The target is a ribonuclease P protein component from the Bacteroidota/Chlorobiota group: MILRGKDNFTRIFSEARPVYGKQIDMRYIFFDDPAEGFKIAFIAGKKTGKAARRNRIKRLMREAYRLNRHNLEKSVAESGVGFHGALIARRSDTSYKTVEQDIIKLLDRAAKDPILAGAGQ

The starting binder is a nanobody: QVQLQESGGGLVQAGGSLRLSCAASGRTSSIQAMGWFRQAPGKEREFVATIFLRSGNAYYTDSVKGRFTISRDNAKNTVYLQMNSLKPDDTAVYYCAASQYGLSLGTIPDSYYYWGQGTQVTVSS

Modelled complex:
Amino acid sequence: MILRGKDNFTRIFSEARPVYGKQIDMRYIFFDDPAEGFKIAFIAGKKTGKAARRNRIKRLMREAYRLNRHNLEKSVAESGVGFHGALIARRSDTSYKTVEQDIIKLLDRAAKDPILAGAGQ
Amino acid sequence: QVQLQESGGGLVQAGGSLRLSCAASGRTSSIQAMGWFRQAPGKEREFVATIFLRSGNAYYTDSVKGRFTISRDNAKNTVYLQMNSLKPDDTAVYYCAASQYGLSLGTIPDSYYYWGQGTQVTVSS
């Protein structure tokens, strides 16, 4: 599910700490209530380029996410928490391979967050 | 808005046990998670354990797994850290912390908005 709405973006930027990739950052929040659902946004601010370039980098991030999302989504579902996240491009003039390498590392770090590991026995 | 008060620290011999308590007061309804950090002299504050108050889901740093247990009593707005099989390396000031809403990067101190004053735990050899 894609994170929508202005209020959801405001909360991510005000409450979540960034995790830095080389060209893509990730921010995310876990919620104690799974009814908050699983939501993720793909963001390219005006500083990253003109509209066509911003749309391109967002498309590349969405495709990289789609191909690499399974471990994170499974970990979140198994932990019984809500998750709202954002992948944020710092630049738009880059290759799909570079975008995907960043996103793989960022999603792996999120999937390995101790909150998802739980103490649970 | 929220005040956290730790208790239960003290001096104990290696192999011994202590139970820390952290009582929350004030506007506690916005708290989703509470946890413990510790700081030994000359070191950075490090994550110990955190619990989500609604679900009871808990998670721990590797060095305390199997020895420490975090729990909560929501009726008293209190979380506990039961510390067993204590080692001299567990010596530190232990701080209670709470998140305001959800929790992001729950092992770093900057992800928590509310903090107690700390309670000293000393484990002698």
């Amino acid at each position: 599910m894609i994170l929508r709405g202005k209020d959801n973006f405001t909360r991510i930027f005000s409450e979540a700490r960034p995790v830095y990739g080389k060209q893509i950052d990730m921010r995310y929040i876990f919620f104690d209530d799974p009814a908050e659902g699983f939501k993720i946004a793909f963001i390219a601010g005006k500083k990253t380029g003109k509209a066509a370039r911003r749309n391109r980098i967002k498309r590349l991030m969405r495709e990289a996410y789609r191909l690499n999302r399974h471990n994170l989504e499974k970990s979140v579902a198994e932990s019984g928490v809500g998750f709202h996240g954002a992948l944020i491009a710092r630049r738009s003039d880059t290759s799909y391979k570079t975008v995907e390498q960043d996103i793989i590392k960022l999603l792996d770090r999120a999937a390995k967050d101790p909150i998802l590991a739980g103490a649970g026995q | 808005q929220v005040q956290l008060q730790e208790s239960g620290g003290g001096l104990v011999q290696a192999g011994g046990s202590l139970r820390l308590s952290c009582a929350a007061s004030g506007r506690t309804s916005s708290i989703q998670a509470m946890g413990w950090f510790r700081q030994a002299p000359g070191k950075e504050r490090e994550f110990v354990a955190t619990i989500f108050l609604r679900s009871g889901n808990a998670y721990y740093t590797d060095s305390v797994k199997g020895r420490f247990t975090i729990s909560r009593d929501n009726a008293k707005n209190t979380v506990y850290l039961q510390m067993n099989s204590l080692k001299p390396d567990d010596t530190a000031v232990y701080y209670c912390a709470a998140s305001q809403y959800g929790l992001s990067l729950g092992t770093i101190p900057d992800s928590y908005y509310y903090w107690g004053q700390g309670t000293q735990v000393t484990v002698s050899s």

Residues are numbered sequentially along each chain, without an antibody scheme. The site spans a strand (Tyr28 to Phe31), the loop residue Asp32, and neighbouring helices bearing Glu15, Pro114 and Ile115. The nanobody's CDR1 and CDR2 hydrogen-bond to Asp32, while CDR3 lies along the strand, pairing backbones with Phe30. All structures and binding effects are computed; none of these binders has been made or assayed.

## Position 100

Gln100→Arg, in CDR3, gives a better predicted binder. Glutamine has no persistent partner, whereas the longer, positively charged arginine forms a salt bridge with the target's Glu15, the likely source of the gain. This mutant becomes the parent sequence.

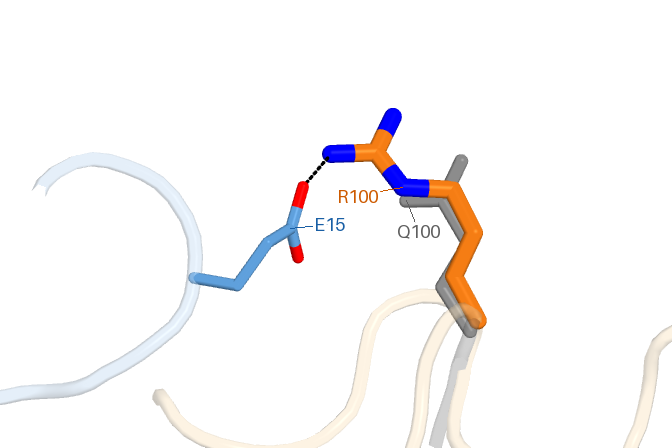
Gln100→Arg beside Glu15, with the old side chain gray, the new one orange and target residues blue. Each close-up shows one of several predicted models, with close polar atoms joined by dashes; the discussion ignores those that don't recur across predictions.

## Position 104

Ser104→Gly leaves the ranking essentially unchanged. This CDR3 serine touches the target's Ala16 and Ile29 and hydrogen-bonds to the Tyr28 backbone, while glycine only grazes the strand. The contacts do not explain why the loss is tolerated. Serine stays.

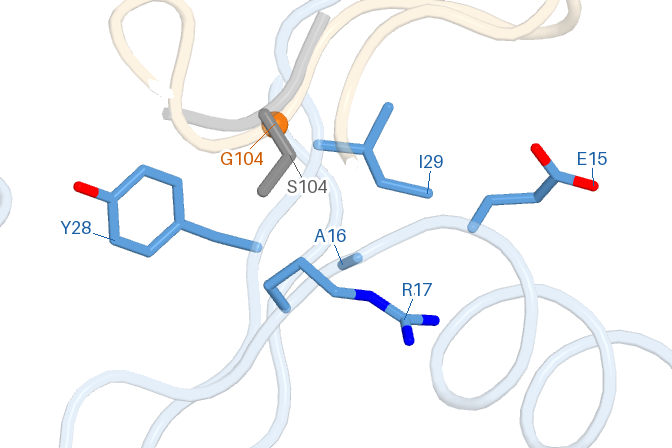
Ser104→Gly near the target's Ala16, Tyr28 and Ile29.

## Position 106

Gly106→Pro is predicted to stabilize the complex and is carried forward. Glycine makes no lasting contact, but proline rests against the target's Pro114 and Ile115. The binder's Ser104 gains contact with Tyr28 and Phe30, and its Leu105 backbone bonds to Asp113. A small nonpolar side chain plausibly fills space here while stiffening CDR3.

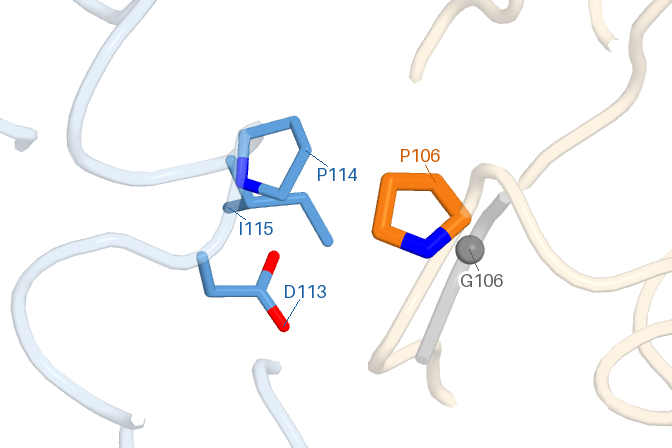
Gly106→Pro with the target's Asp113, Pro114 and Ile115.

## Position 58

With Ala58→His, predicted affinity is about the same. This CDR2 position seems peripheral: alanine has no regular partner, and histidine merely brushes the target's Gly118. The replacement is not kept.

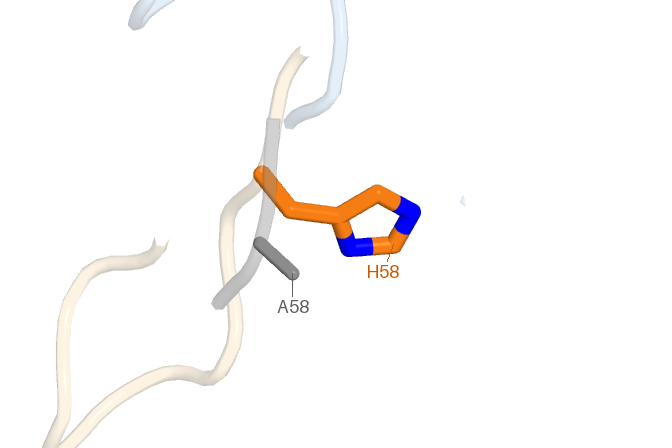
Ala58→His, with no target residue near enough to be drawn.

## Position 101

Tyr101→His ranks level with the parent sequence, which is retained. In CDR3, tyrosine hydrogen-bonds to the target's Arg11 and touches Glu15, Ile29 and Phe31. Histidine gives up the strand contacts but stays against Arg11 and bonds to Glu15, apparently an even exchange.

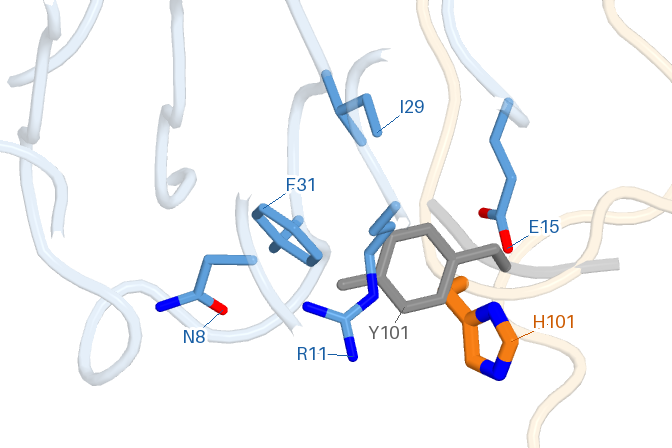
Tyr101→His among the target's Arg11, Glu15, Ile29 and Phe31.

## Position 52

Phe52→Leu is expected to be a weaker binder. The CDR2 phenylalanine spans the target's Phe30, Asp32 and Ile115, but leucine reaches only Asp32. The binder's Leu103 also loses Ile115, suggesting that the large ring holds a hydrophobic cluster together.

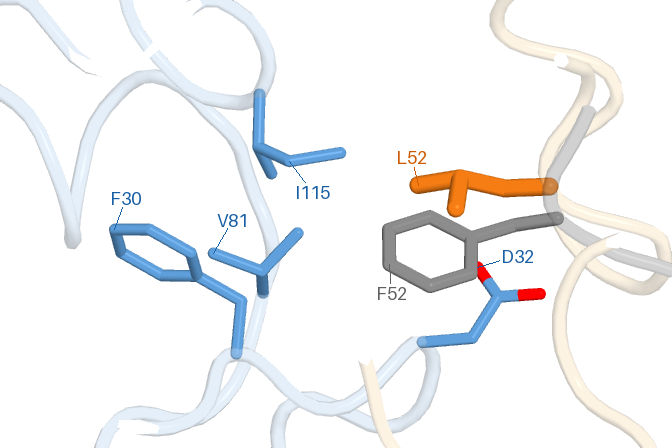
Phe52→Leu beside the target's Phe30, Asp32 and Ile115.

## Positions 55, 100 and 105

Ser55→Leu + Arg100→Lys + Leu105→Ser ranks lower. Leu55 keeps a backbone bond to the target's Asp32 and touches Val81, but lacks serine's side-chain bond. Lys100, though still positive, does not sustain the Glu15 salt bridge. Ser105 surrenders leucine's contacts with the target's Val19, Tyr28 and Asp113. Any of these losses could contribute.

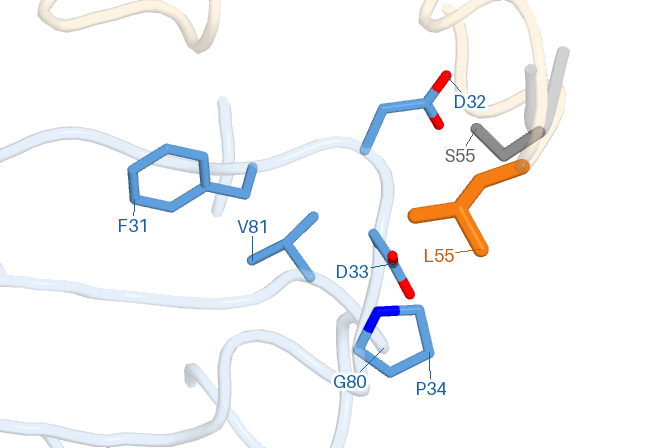
Ser55→Leu near the target's Asp32 and Val81.

## Positions 32, 105 and 108

Gln32→Asn + Leu105→Pro + Ile108→Leu is a far poorer predicted binder. The shorter Asn32 in CDR1 loses glutamine's bond to the backbone of the target's Asp32. Pro105, lacking an amide hydrogen, loses the backbone bond to Asp113 along with contacts to Val19 and Tyr28. Leu108 newly touches the target's Arg17, but the individual effects cannot be separated.

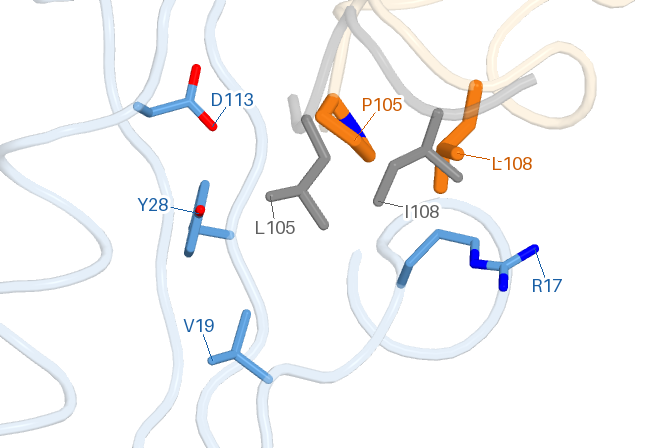
Leu105→Pro and Ile108→Leu with the target's Arg17, Val19, Tyr28 and Asp113.

## Position 106 again

Pro106→Phe is predicted to destabilize the complex severely. Phenylalanine still meets the target's Pro114 and Ile115, but the binder's Ser104 loses contact with Tyr28 and Phe30, and its Leu105 no longer bonds to Asp113. The ring may be too bulky for this space, although the contacts alone do not account for so large a drop.

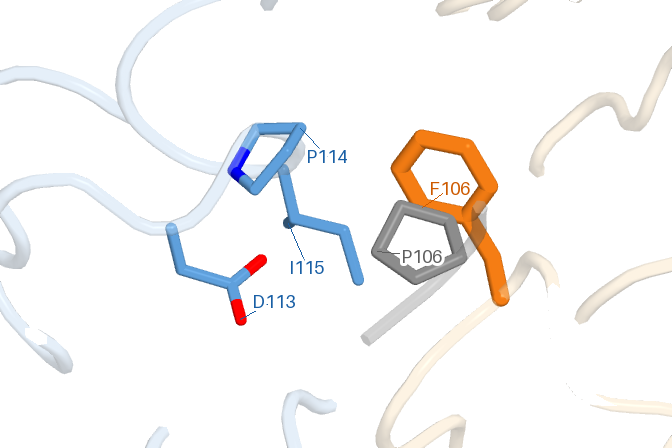
Pro106→Phe against the target's Asp113, Pro114 and Ile115.

## Position 52 again

Predicted affinity is much lower with Phe52→Val. The nanobody adopts a different pose, with valine against the target's Pro114 and Ile115, away from Phe30 and Asp32. A short, branched side chain presumably cannot bridge the surface that phenylalanine covers.

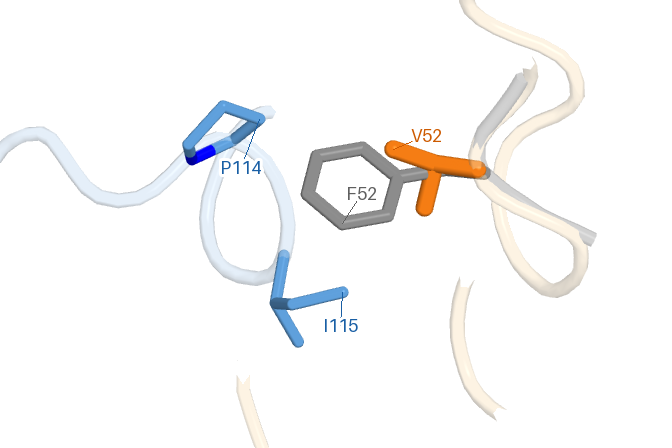
Phe52→Val near the target's Pro114 and Ile115, with the old binder laid onto the new pose.

## Position 104 again

Ser104→Gly, now in a parent sequence carrying Pro106, ranks lower. Serine's bond to the target's Tyr28 backbone and its close fit against Tyr28 and Phe30 give way to glancing contacts, and the binder's Leu103 loses Ile115. The same replacement was neutral earlier, so serine's value appears to depend on the surrounding loop.

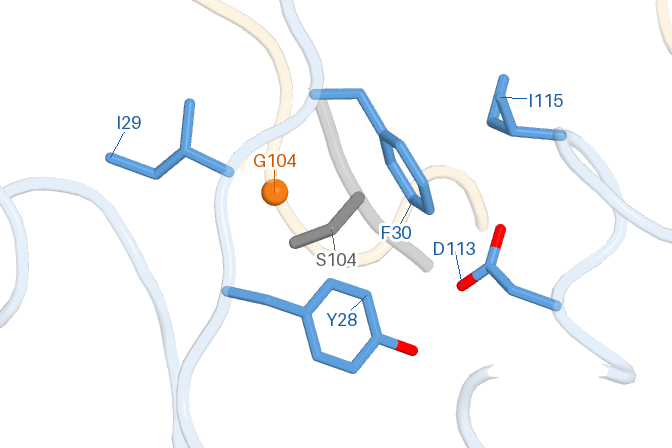
Ser104→Gly beside the target's Tyr28, Ile29 and Phe30.

## Positions 103, 106 and 111

Leu103→Phe + Pro106→Glu + Ser111→Asp ranks far lower and cannot be placed reliably on the target. In the parent sequence, Leu103 pairs backbones with the target's Phe30 and touches Ile115, while Ser111 only skims Arg17. Extra bulk at 103, or a charge facing the nonpolar Pro114 and Ile115, could be responsible.

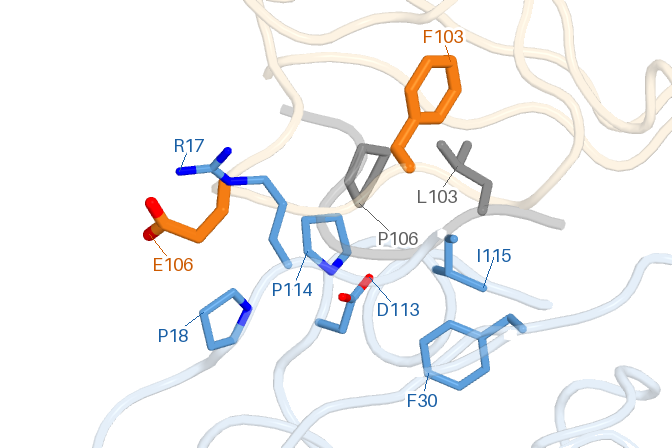
Leu103→Phe and Pro106→Glu near the target's Phe30, Pro114 and Ile115, with the mutant laid onto the earlier design's pose.

## Positions 54, 57 and 59

Arg54→Lys + Asn57→Lys + Tyr59→Val is expected to be a stronger binder. Lys54 keeps the backbone bond to the target's Asp32 but drops arginine's salt bridge with Asp33. Where Asn57 hardly reaches Ser79, Lys57 lies against Val81 and Ile115 and bonds to the Ile115 backbone. Val59 touches Pro114 as well as tyrosine's partner, Ile115. Fuller coverage of this hydrophobic patch may explain the gain, though no replacement is isolated. All three enter the parent sequence.

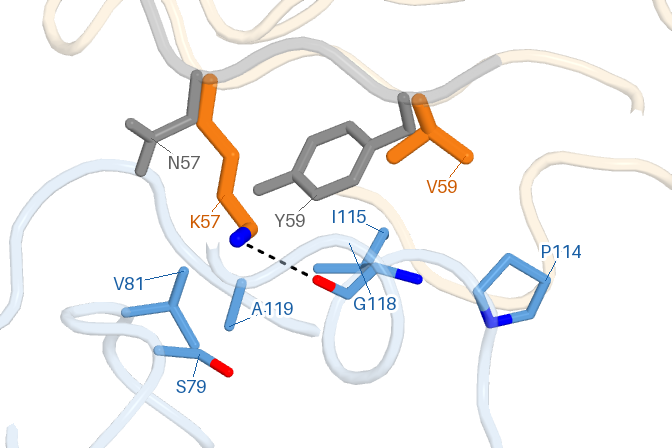
Tyr59→Val and Asn57→Lys with the target's Val81, Pro114 and Ile115.

## Positions 32, 104 and 110

Gln32→Tyr + Ser104→Tyr + Asp110→Glu is predicted to destabilize the complex greatly. Tyr32 touches the target's Phe31 instead of bonding to Asp32. Tyr104 trades the Tyr28 backbone bond for one to Arg17, from which Glu110 largely withdraws. The binder's Phe52 also loses Phe30. The larger side chains may together disturb the fit along the strand.

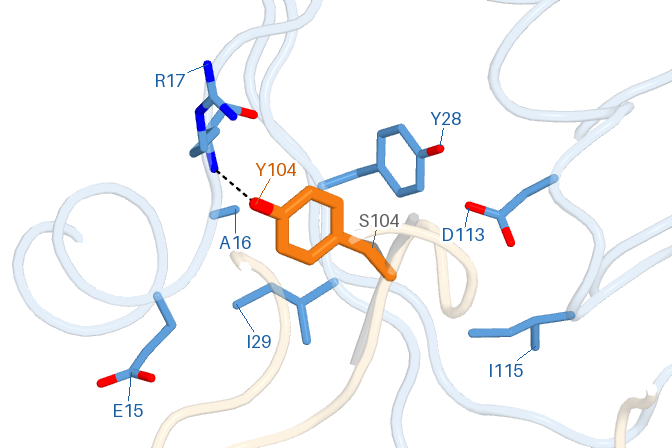
Ser104→Tyr near the target's Ala16, Arg17 and Tyr28.

## Another residue at 104

Ser104→Arg yields a poorer predicted binder. Arginine touches the target's Ala16 and Tyr28 to Phe30 but lacks serine's bond to the Tyr28 backbone. The binder's Leu105 and Asp110 lose Tyr28 and Arg17, respectively. A compact hydroxyl seems to suit this position better than a long cation.

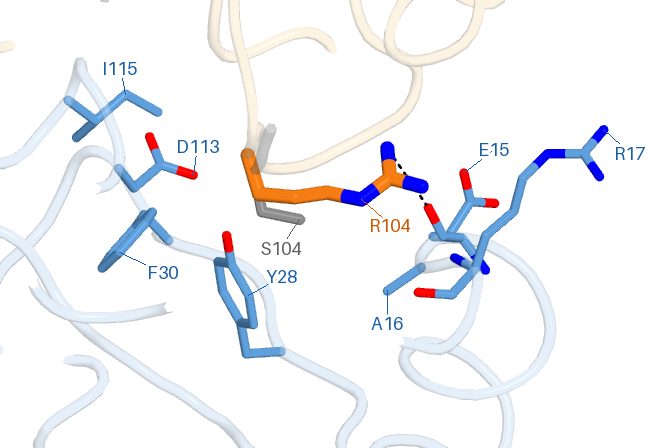
Ser104→Arg among the target's Ala16, Arg17, Tyr28 and Phe30.

## Another residue at 106

Pro106→Ala makes little difference to predicted affinity, and proline stays. Alanine retains the target's Ile115 but not Pro114, while the binder's Ser104 and Leu105 shift toward Ala16 and Arg17. The Leu105 bond to Asp113 disappears here too, so its loss alone is unlikely to explain phenylalanine's penalty. A small side chain seems sufficient.

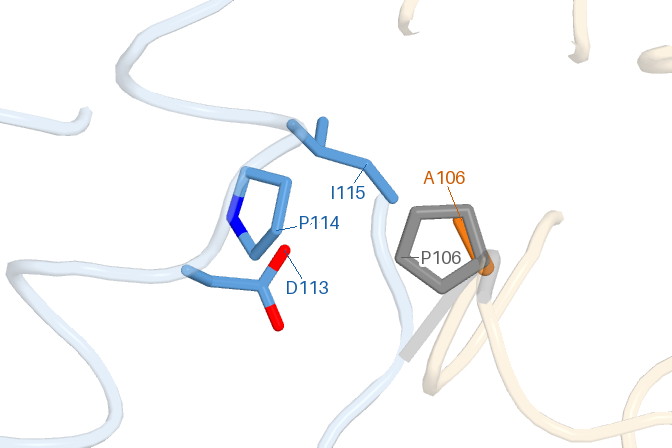
Pro106→Ala with the target's Pro114 and Ile115.

## Another residue at 52

Phe52→His ranks much lower, and no dependable binding mode emerges. Histidine is aromatic but smaller and more polar, so it probably substitutes poorly for phenylalanine between the target's Phe30 and Ile115.

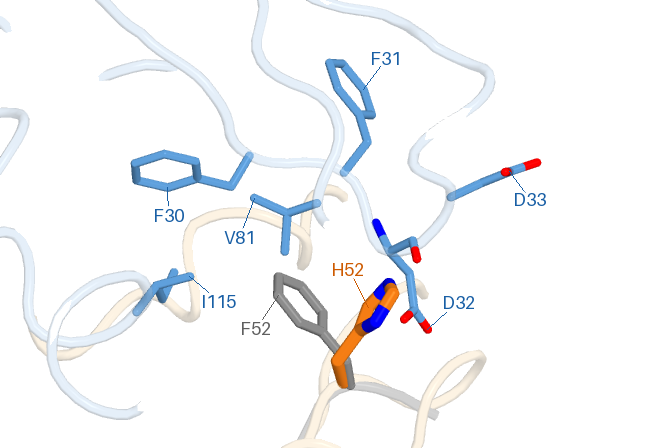
Phe52→His near the target's Phe30, Asp32 and Ile115, with the mutant laid onto the earlier design's pose.

## Positions 102, 103 and 104

Gly102→Leu + Leu103→Tyr + Ser104→Asp is expected to be a far weaker binder, and its placement is uncertain. In the parent sequence, this stretch follows the target's strand: Gly102 skims it, Leu103 bonds to Phe30 and Ser104 to Tyr28. Added bulk and charge may prevent that close approach, but no single replacement can be blamed.

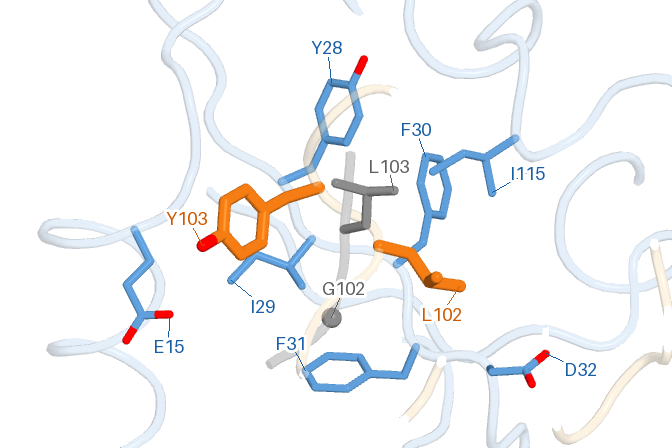
Leu103→Tyr and Gly102→Leu beside the target's Tyr28 to Phe31.

## The resulting design

The best design carries Arg54→Lys + Asn57→Lys + Tyr59→Val + Gln100→Arg + Gly106→Pro. It ranks far higher than the starting nanobody, and its interface is predicted with confidence.

Its sequence is: QVQLQESGGGLVQAGGSLRLSCAASGRTSSIQAMGWFRQAPGKEREFVATIFLKSGKAVYTDSVKGRFTISRDNAKNTVYLQMNSLKPDDTAVYYCAASRYGLSLPTIPDSYYYWGQGTQVTVSS

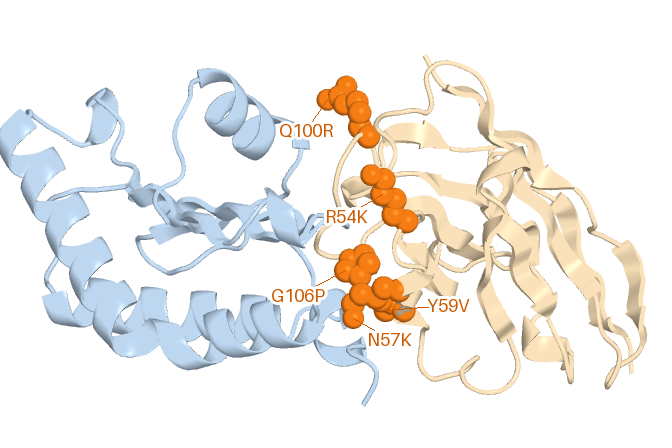
The final complex, with the target pale blue, the binder pale orange and side chains that differ from the start as orange spheres.

The predictions favor a binder that follows the target's strand closely and covers the hydrophobic patch around Ile115. They favor phenylalanine at binder position 52, arginine at 100 to pair with the target's Glu15, serine at 104 to bond with the Tyr28 backbone, and proline or alanine at 106. Lys54, Lys57 and Val59 are supported as a set. The binder's Gln32, Ser55, Leu103 and Leu105 are worth retaining for their contacts, though each was changed only in combination. Positions 58 and 101 tolerate histidine. The predictions argue against smaller or more polar residues at 52, glycine or arginine at 104 in the final loop, a bulky ring at 106, and crowding the CDR3 stretch that lies along the strand.